Mutating an antibody Fv against a bacterial ribosomal subunit interface protein

Target, bacterial ribosomal subunit interface protein: MKLAFWFDRVSTEGDIKRKIAKKLAGLDKYLKHVSSDLREGWVKLSKGERWGYKVKVDLKIPGKDVVAEGRDENLLTAVDQVMNKLQQGLKKKIGKEKAKRR

Starting Fv, with heavy (HC) and light (LC) chains each numbered sequentially: VH: QVQLVQSGAEVKKPGSSVKVSCKASGYTFRFSAIHWVRQAPGQGLEWMGEIFPFDGEIDYNQRFKGRVTITADESTSTAYMELSSLRSEDTAVYYCARSLMLRGNLLTIWGQGTLVTVSS VL: DIVMTQTPLSLSVTPGQPASISCRSSQSVVDNNGFAFLHWYLQKPGQSPQLLIYEASNRASGVPDRFSGSGSGTDFTLKISRVEAEDVGVYYCMQTFEIPDTFGQGTKLEIK

Predicted structure:
Amino acid sequence: MKLAFWFDRVSTEGDIKRKIAKKLAGLDKYLKHVSSDLREGWVKLSKGERWGYKVKVDLKIPGKDVVAEGRDENLLTAVDQVMNKLQQGLKKKIGKEKAKRR
Amino acid sequence: QVQLVQSGAEVKKPGSSVKVSCKASGYTFRFSAIHWVRQAPGQGLEWMGEIFPFDGEIDYNQRFKGRVTITADESTSTAYMELSSLRSEDTAVYYCARSLMLRGNLLTIWGQGTLVTVSS
Amino acid sequence: DIVMTQTPLSLSVTPGQPASISCRSSQSVVDNNGFAFLHWYLQKPGQSPQLLIYEASNRASGVPDRFSGSGSGTDFTLKISRVEAEDVGVYYCMQTFEIPDTFGQGTKLEIK
Repeated sequence: MKLAFWFDRVSTEGDIKRKIAKKLAGLDKYLKHVSSDLREGWVKLSKGERWGYKVKVDLKIPGKDVVAEGRDENLLTAVDQVMNKLQQGLKKKIGKEKAKRR
Repeated sequence: QVQLVQSGAEVKKPGSSVKVSCKASGYTFRFSAIHWVRQAPGQGLEWMGEIFPFDGEIDYNQRFKGRVTITADESTSTAYMELSSLRSEDTAVYYCARSLMLRGNLLTIWGQGTLVTVSS
Repeated sequence: DIVMTQTPLSLSVTPGQPASISCRSSQSVVDNNGFAFLHWYLQKPGQSPQLLIYEASNRASGVPDRFSGSGSGTDFTLKISRVEAEDVGVYYCMQTFEIPDTFGQGTKLEIK
């Protein structure tokens, strides 16, 4: 999955993009029917309340995008929230596509 | 290379509006926020707001909310700032600036500035 | 809003001598991970501002190593080890810890 990152008033450790990419790679199993060239994601990191993080991920895949947000004082915890929501969104999208073909 | 080119100077009457453009080149426009910063003659810098063209999210300095409108047109790689109900205190140079994608809010590329003069 | 206070507001320096500019914020601009959302810009006469130092102490690309930044919490310093004629202009600190982003009043640096 190809990922683009945007940092809005946040600074992170030097390897954070790799850590986020590794977590989001777990979604590839729900994208087996999507060409690898069409598996794109956009990750926006911004401030949460006071000194935490807001993470927004937009999966740019054929059809309607799958989008989720997460917020936590810990950045990778916020990413886990997003991961769970994206997983749920992808499962719903796959189920709807299978129902239509039947 | 990376450039931000702004529209030309304007002279306006109190109560009118001005719309300043900021055309970006040399990078993918939707990947970076565009900020607006003004500087009254002989004064310091004042942050007005920002737009992130990818998702259209906008943040305004509350001081200007209600009079300022920030927009972006991805198809022309151009950001706009419109200031309404102009007062003489709004006489300033208006800058657009691009933030770094990987370090947010760092204003590394600035436009040349647009002088807006508000006078009777 | 976070108020940024610079001292001095004006500085006249003999070429080759050091200069030091203080920036203080009305509240901490450092996050729980120790990242300082405090940056320094230089506006040379007749030019747009340019980034000098980001996150308190990191030099931007192309900035000479005679410029250094330090500080944490609410108290930050920009130092020029040996002032050169090209360093003339107005120096601004900027916080980006919370919206609205705010600048200090500026410190005008002149050559004696």

All structures and binding outcomes here were computed, and none was measured experimentally.

The first design carried LC F35L, in CDR-L1, where Phe35 had rested against target Ser11 and Thr12. In our computational screen, it was predicted to weaken binding. The variant could not be placed reliably on the target. Leucine probably covered this loop less well than a flat ring.

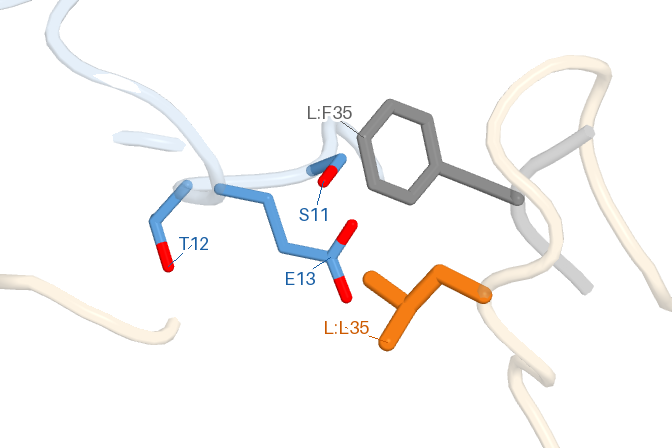
LC F35L near target Ser11, Thr12 and Glu13, with the old side chain gray, the new one orange and target residues blue. Here and below, any dashes link polar atoms that lie close in one sampled model; a bond that most other predictions lack is treated as absent in the text.

LC N33D changed a CDR-L1 asparagine that only grazed target Tyr53. Against the incumbent, still the starting Fv, it was at a disadvantage in predicted binding. No dependable pose emerged. Since the two side chains are similar in size, the added negative charge may have been responsible.

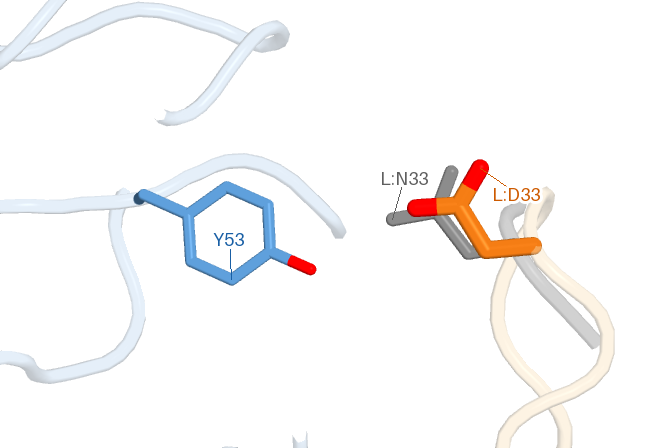
LC N33D beside target Tyr53, with the variant laid onto the earlier pose.

HC F52D was paired with LC N32S. Phe52, in CDR-H2, had packed against target Trp6 and Lys44, while LC Asn32 had no steady contact. The predicted outcome was a loss of binding. The complex was poorly defined. Lost aromatic packing was a plausible cause, but the mutations were not separated.

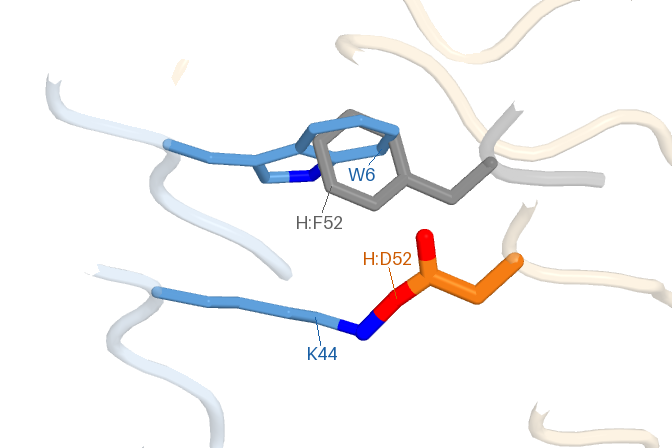
HC F52D beside target Trp6 and Lys44.

LC N32Y put a ring at that unengaged CDR-L1 position. The screen predicted essentially unchanged binding, and the incumbent stayed. LC Tyr32 packed against and hydrogen-bonded to target Tyr53, but these contacts apparently added little.

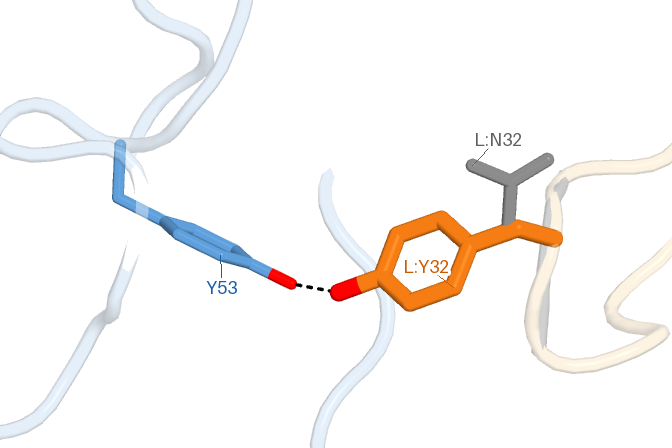
LC N32Y beside target Tyr53, with the old binder laid onto the new pose.

HC F31R replaced a CDR-H1 ring that lay against target Trp42. In predicted binding, the advantage went to the variant, which became the incumbent. HC Arg31 packed against target Trp6 and hydrogen-bonded to it through its own backbone. With no salt bridge involved, the gain seemed to reflect a better fit around that tryptophan.

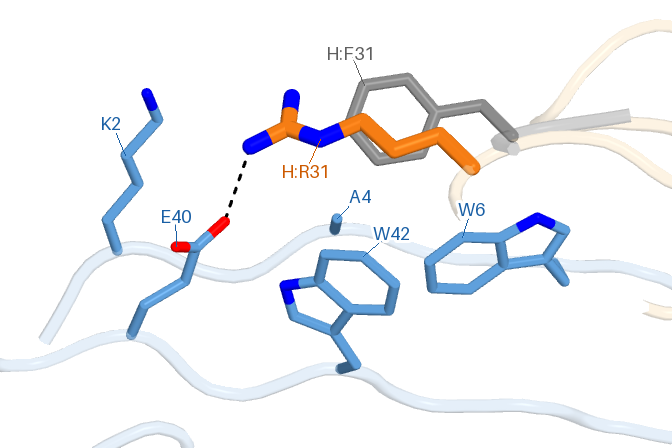
HC F31R near target Trp6, Glu40 and Trp42.

HC R30A and HC F54I came together. Arg30, in CDR-H1, had touched target Trp42, and Phe54, in CDR-H2, had touched target Trp42 and Lys44. The modelled outcome was a loss of binding. HC Ala30 merely brushed target Trp6, while HC Ile54 reached Trp6 and Trp42 but not Lys44. Either smaller side chain could have been responsible.

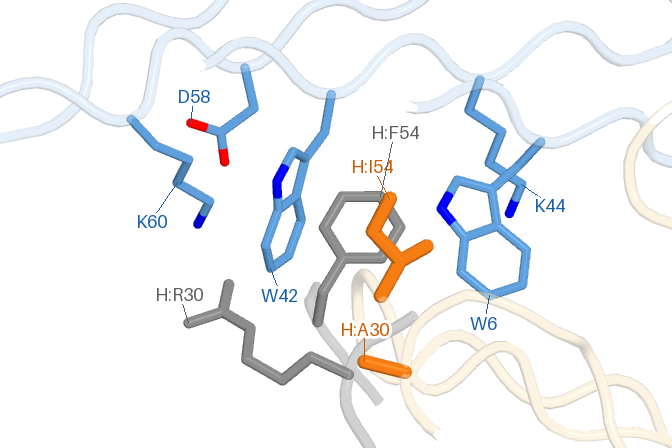
HC R30A and F54I near target Trp6, Trp42 and Lys44.

HC N105E changed a CDR-H3 residue that leaned on target Arg9. In the screen, it was predicted to leave binding about the same, and was not kept. HC Glu105 retained the packing and hydrogen-bonded to the backbone of target Arg9, but sat near target Asp8. Repulsion between the acids may have offset the bond.

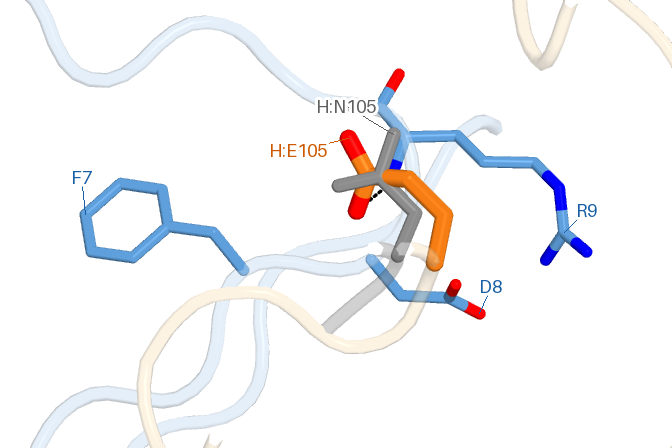
HC N105E beside target Phe7, Asp8 and Arg9.

HC L102Y was combined with LC F37L. Leu102, in CDR-H3, had lightly touched target Phe5, Phe7 and Lys17, while Phe37, in CDR-L1, had packed against target Arg9 and Val10. The predicted advantage lay heavily with the incumbent. No reliable pose was found. Crowding by the tyrosine, loss of the LC ring, or both could have explained this.

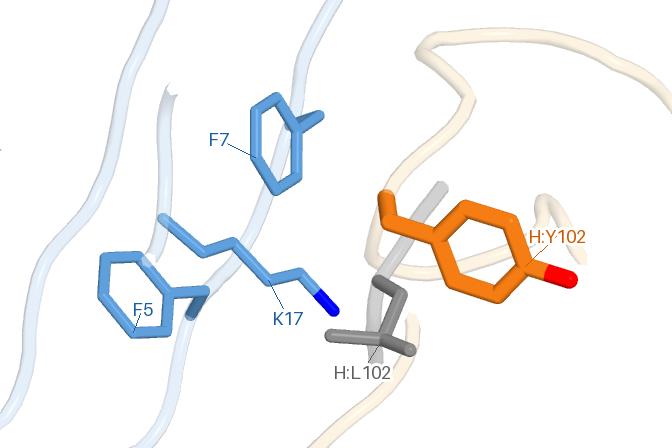
HC L102Y near target Phe5, Phe7 and Lys17.

HC R31P was combined with HC G104L. HC Arg31 had packed against and bonded to target Trp6, and Gly104, in CDR-H3, had shared a backbone hydrogen bond with target Phe7. The computed outcome was a gain in binding, and both mutations were carried forward. Both bonds survived. HC Pro31 touched target Trp6 and Trp42, HC Leu104 covered target Trp6, Phe7 and Asp8, and HC Leu102 gained a backbone bond to Phe7. Added nonpolar packing and a stiffer CDR-H1 may have helped, though neither mutation was tested alone.

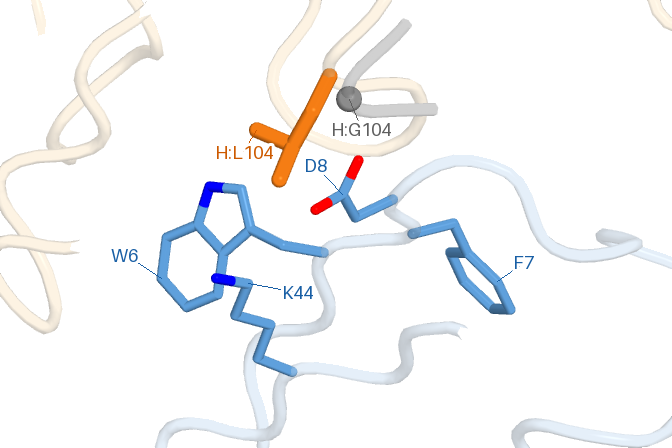
HC G104L near target Trp6, Phe7, Asp8 and Lys44.

LC F37V, on its own, replaced the ring lying against target Arg9 and Val10. Our screen predicted much weaker binding. The variant lacked a well-defined pose. Both designs with an aliphatic residue here had fared very poorly, suggesting that this target loop needed the broad aromatic face.

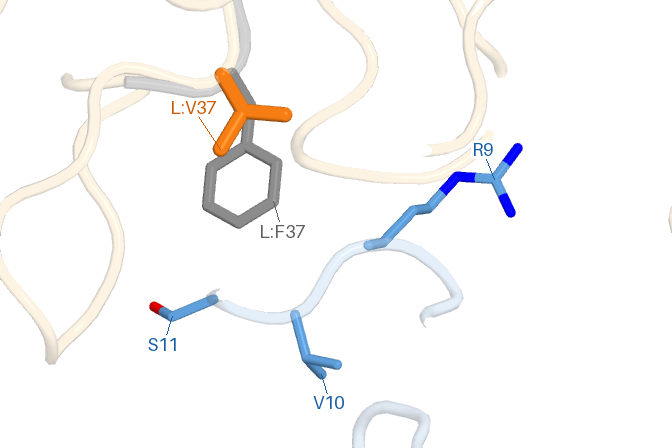
LC F37V near target Arg9, Val10 and Ser11, with the variant laid onto the earlier pose.

LC D31W replaced a CDR-L1 aspartate that hydrogen-bonded to target Ser11. In modelled binding, the incumbent held a large advantage. The new contacts could not be assigned with confidence. Tryptophan probably removed the bond and brought too much bulk to a polar spot.

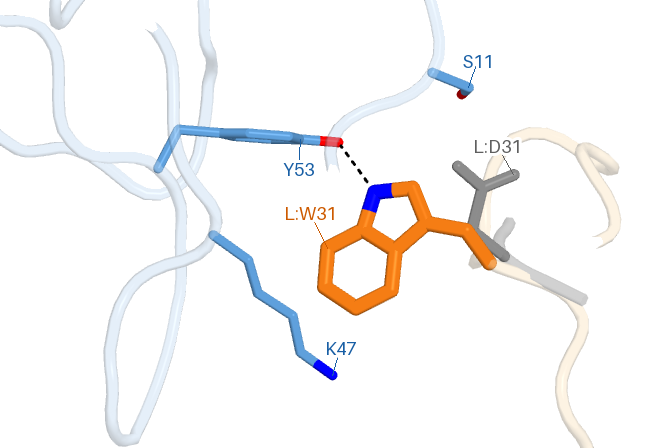
LC D31W near target Ser11, Lys47 and Tyr53.

HC M101I changed a CDR-H3 methionine that by then had no persistent target contact. The predicted result was a loss of binding. HC Ile101 gained packing against target Trp6, so the contacts did not explain the result. Branching near the backbone might have strained the loop.

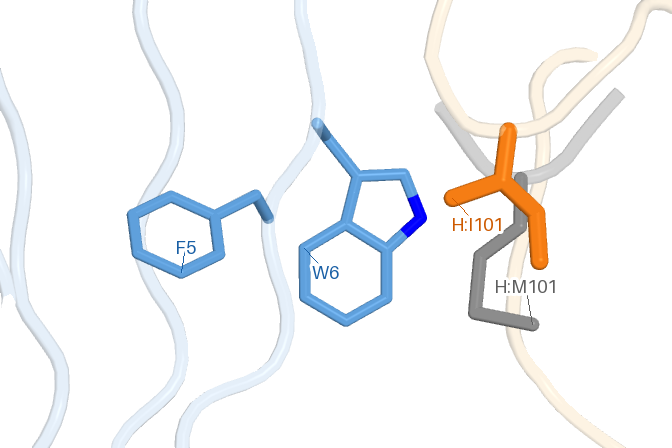
HC M101I beside target Phe5 and Trp6.

HC R30V replaced an arginine that now formed a salt bridge with target Glu40. In the screen, it was predicted to weaken binding. HC Val30 packed against target Trp6 instead. Together with the earlier alanine design, this suggested that a short nonpolar residue could not supply arginine's reach and polar contacts.

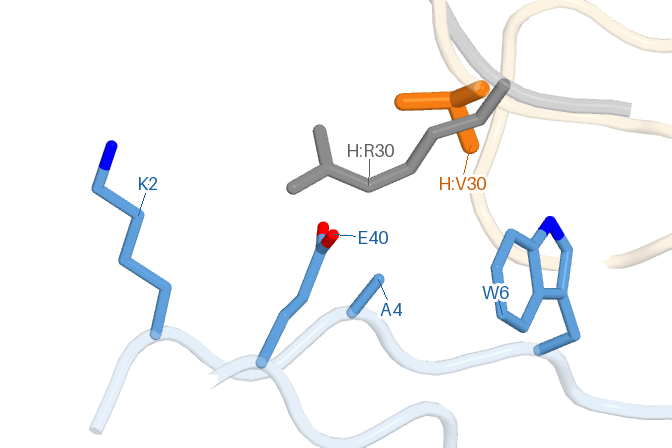
HC R30V near target Trp6 and Glu40.

HC D55N neutralized a CDR-H2 aspartate that lay against target Lys44 and Lys56, forming a salt bridge with the former. The predicted advantage went to the incumbent. HC Asn55 scarcely reached either lysine, and HC Phe52 lost its packing against target Trp6. The charge had probably held this loop against the basic patch.

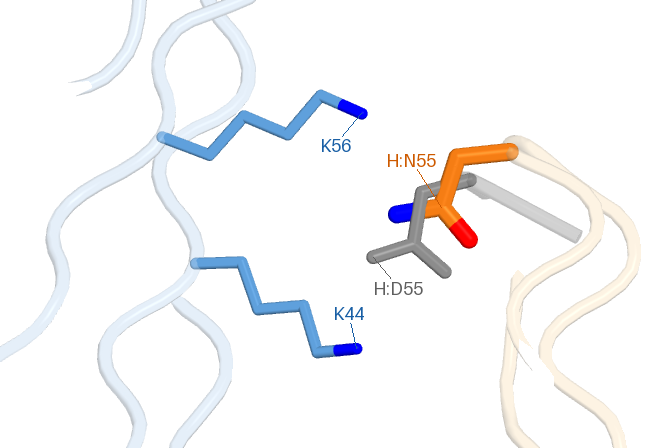
HC D55N beside target Lys44 and Lys56.

HC F54Y was paired with LC N32S. HC Phe54 had contacted target Trp42, Lys44 and Asp58, while LC Asn32 had no stable partner. The computed outcome was no real change in binding, and neither mutation was kept. HC Tyr54 stayed on target Trp42 and hydrogen-bonded to Asp58, and LC Ser32 remained unengaged. The new bond may have balanced the reduced packing.

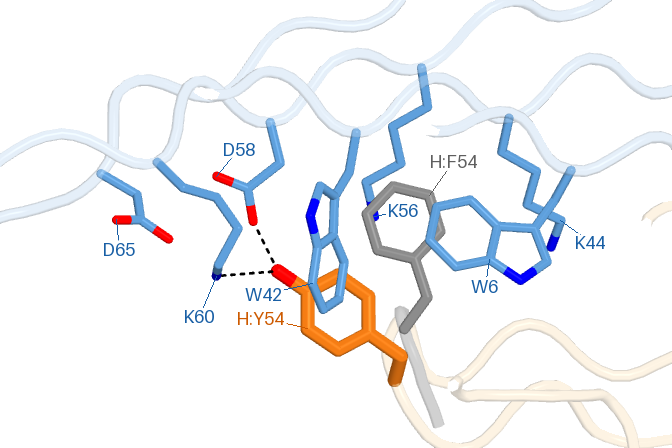
HC F54Y near target Trp42, Lys44 and Asp58.

HC N105E was tried again, now alongside HC Pro31 and Leu104. HC Asn105 had packed against target Arg9 and hydrogen-bonded to its backbone and to target Asp8. In our screen, the mutation was predicted to strengthen binding, and it was kept. HC Glu105 preserved both contacts with target Arg9 but traded the Asp8 bond for a like-charge approach. These contacts did not explain the gain, although the earlier tie suggested that it depended on the surrounding residues.

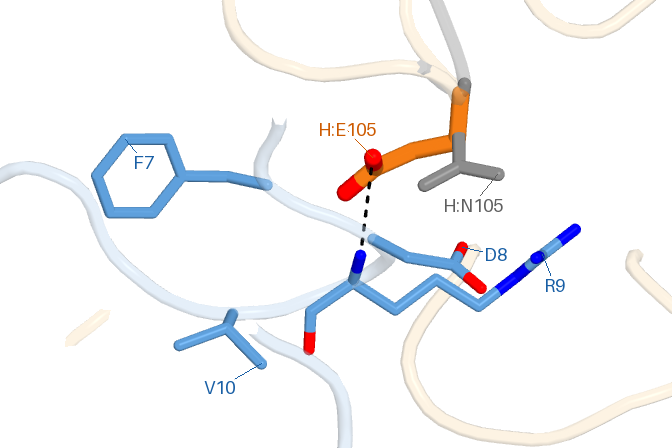
HC N105E near target Phe7, Asp8, Arg9 and Val10.

The best design carried HC F31P, G104L and N105E, with the LC unchanged. It was predicted to bind far better than the starting Fv, and its interface was modelled with moderate confidence.

Final sequence: VH: QVQLVQSGAEVKKPGSSVKVSCKASGYTFRPSAIHWVRQAPGQGLEWMGEIFPFDGEIDYNQRFKGRVTITADESTSTAYMELSSLRSEDTAVYYCARSLMLRLELLTIWGQGTLVTVSS VL: DIVMTQTPLSLSVTPGQPASISCRSSQSVVDNNGFAFLHWYLQKPGQSPQLLIYEASNRASGVPDRFSGSGSGTDFTLKISRVEAEDVGVYYCMQTFEIPDTFGQGTKLEIK

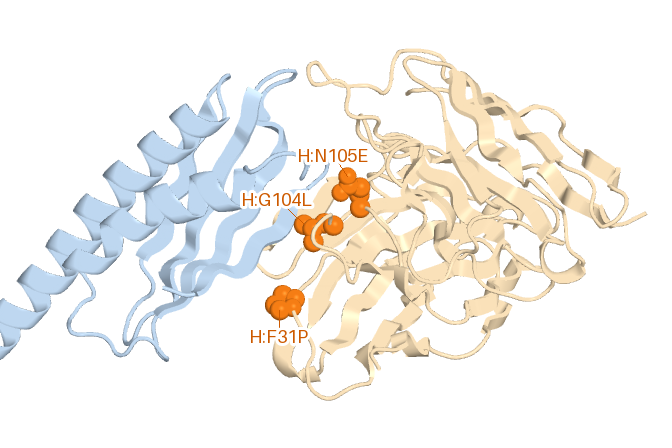
The final complex, with the target pale blue, the binder pale orange and side chains that differ from the start as orange spheres.

Overall, the predictions favored a close fit along the target from Trp6 to Ser11. HC Leu102 and Leu104 paired with the backbone of target Phe7, and HC Pro31 and Leu104, introduced together, supplied nonpolar packing around target Trp6. Aromatic rings were favored at LC 35 and especially LC 37 and, less certainly, at HC 52 and 54. Acids suited the target's basic residues, with HC Asp55 and Glu57 meeting Lys44, and HC Glu50 and LC Asp101 meeting Arg9, though of these acids only Asp55 was tested. Glutamate at HC 105 was favored only once HC Pro31 and Leu104 were present.

The predictions argued against shrinking the CDR-L1 rings, putting tryptophan at LC 31 or aspartate at LC 33, neutralizing HC Asp55, shortening HC Arg30, or replacing HC Met101 with isoleucine.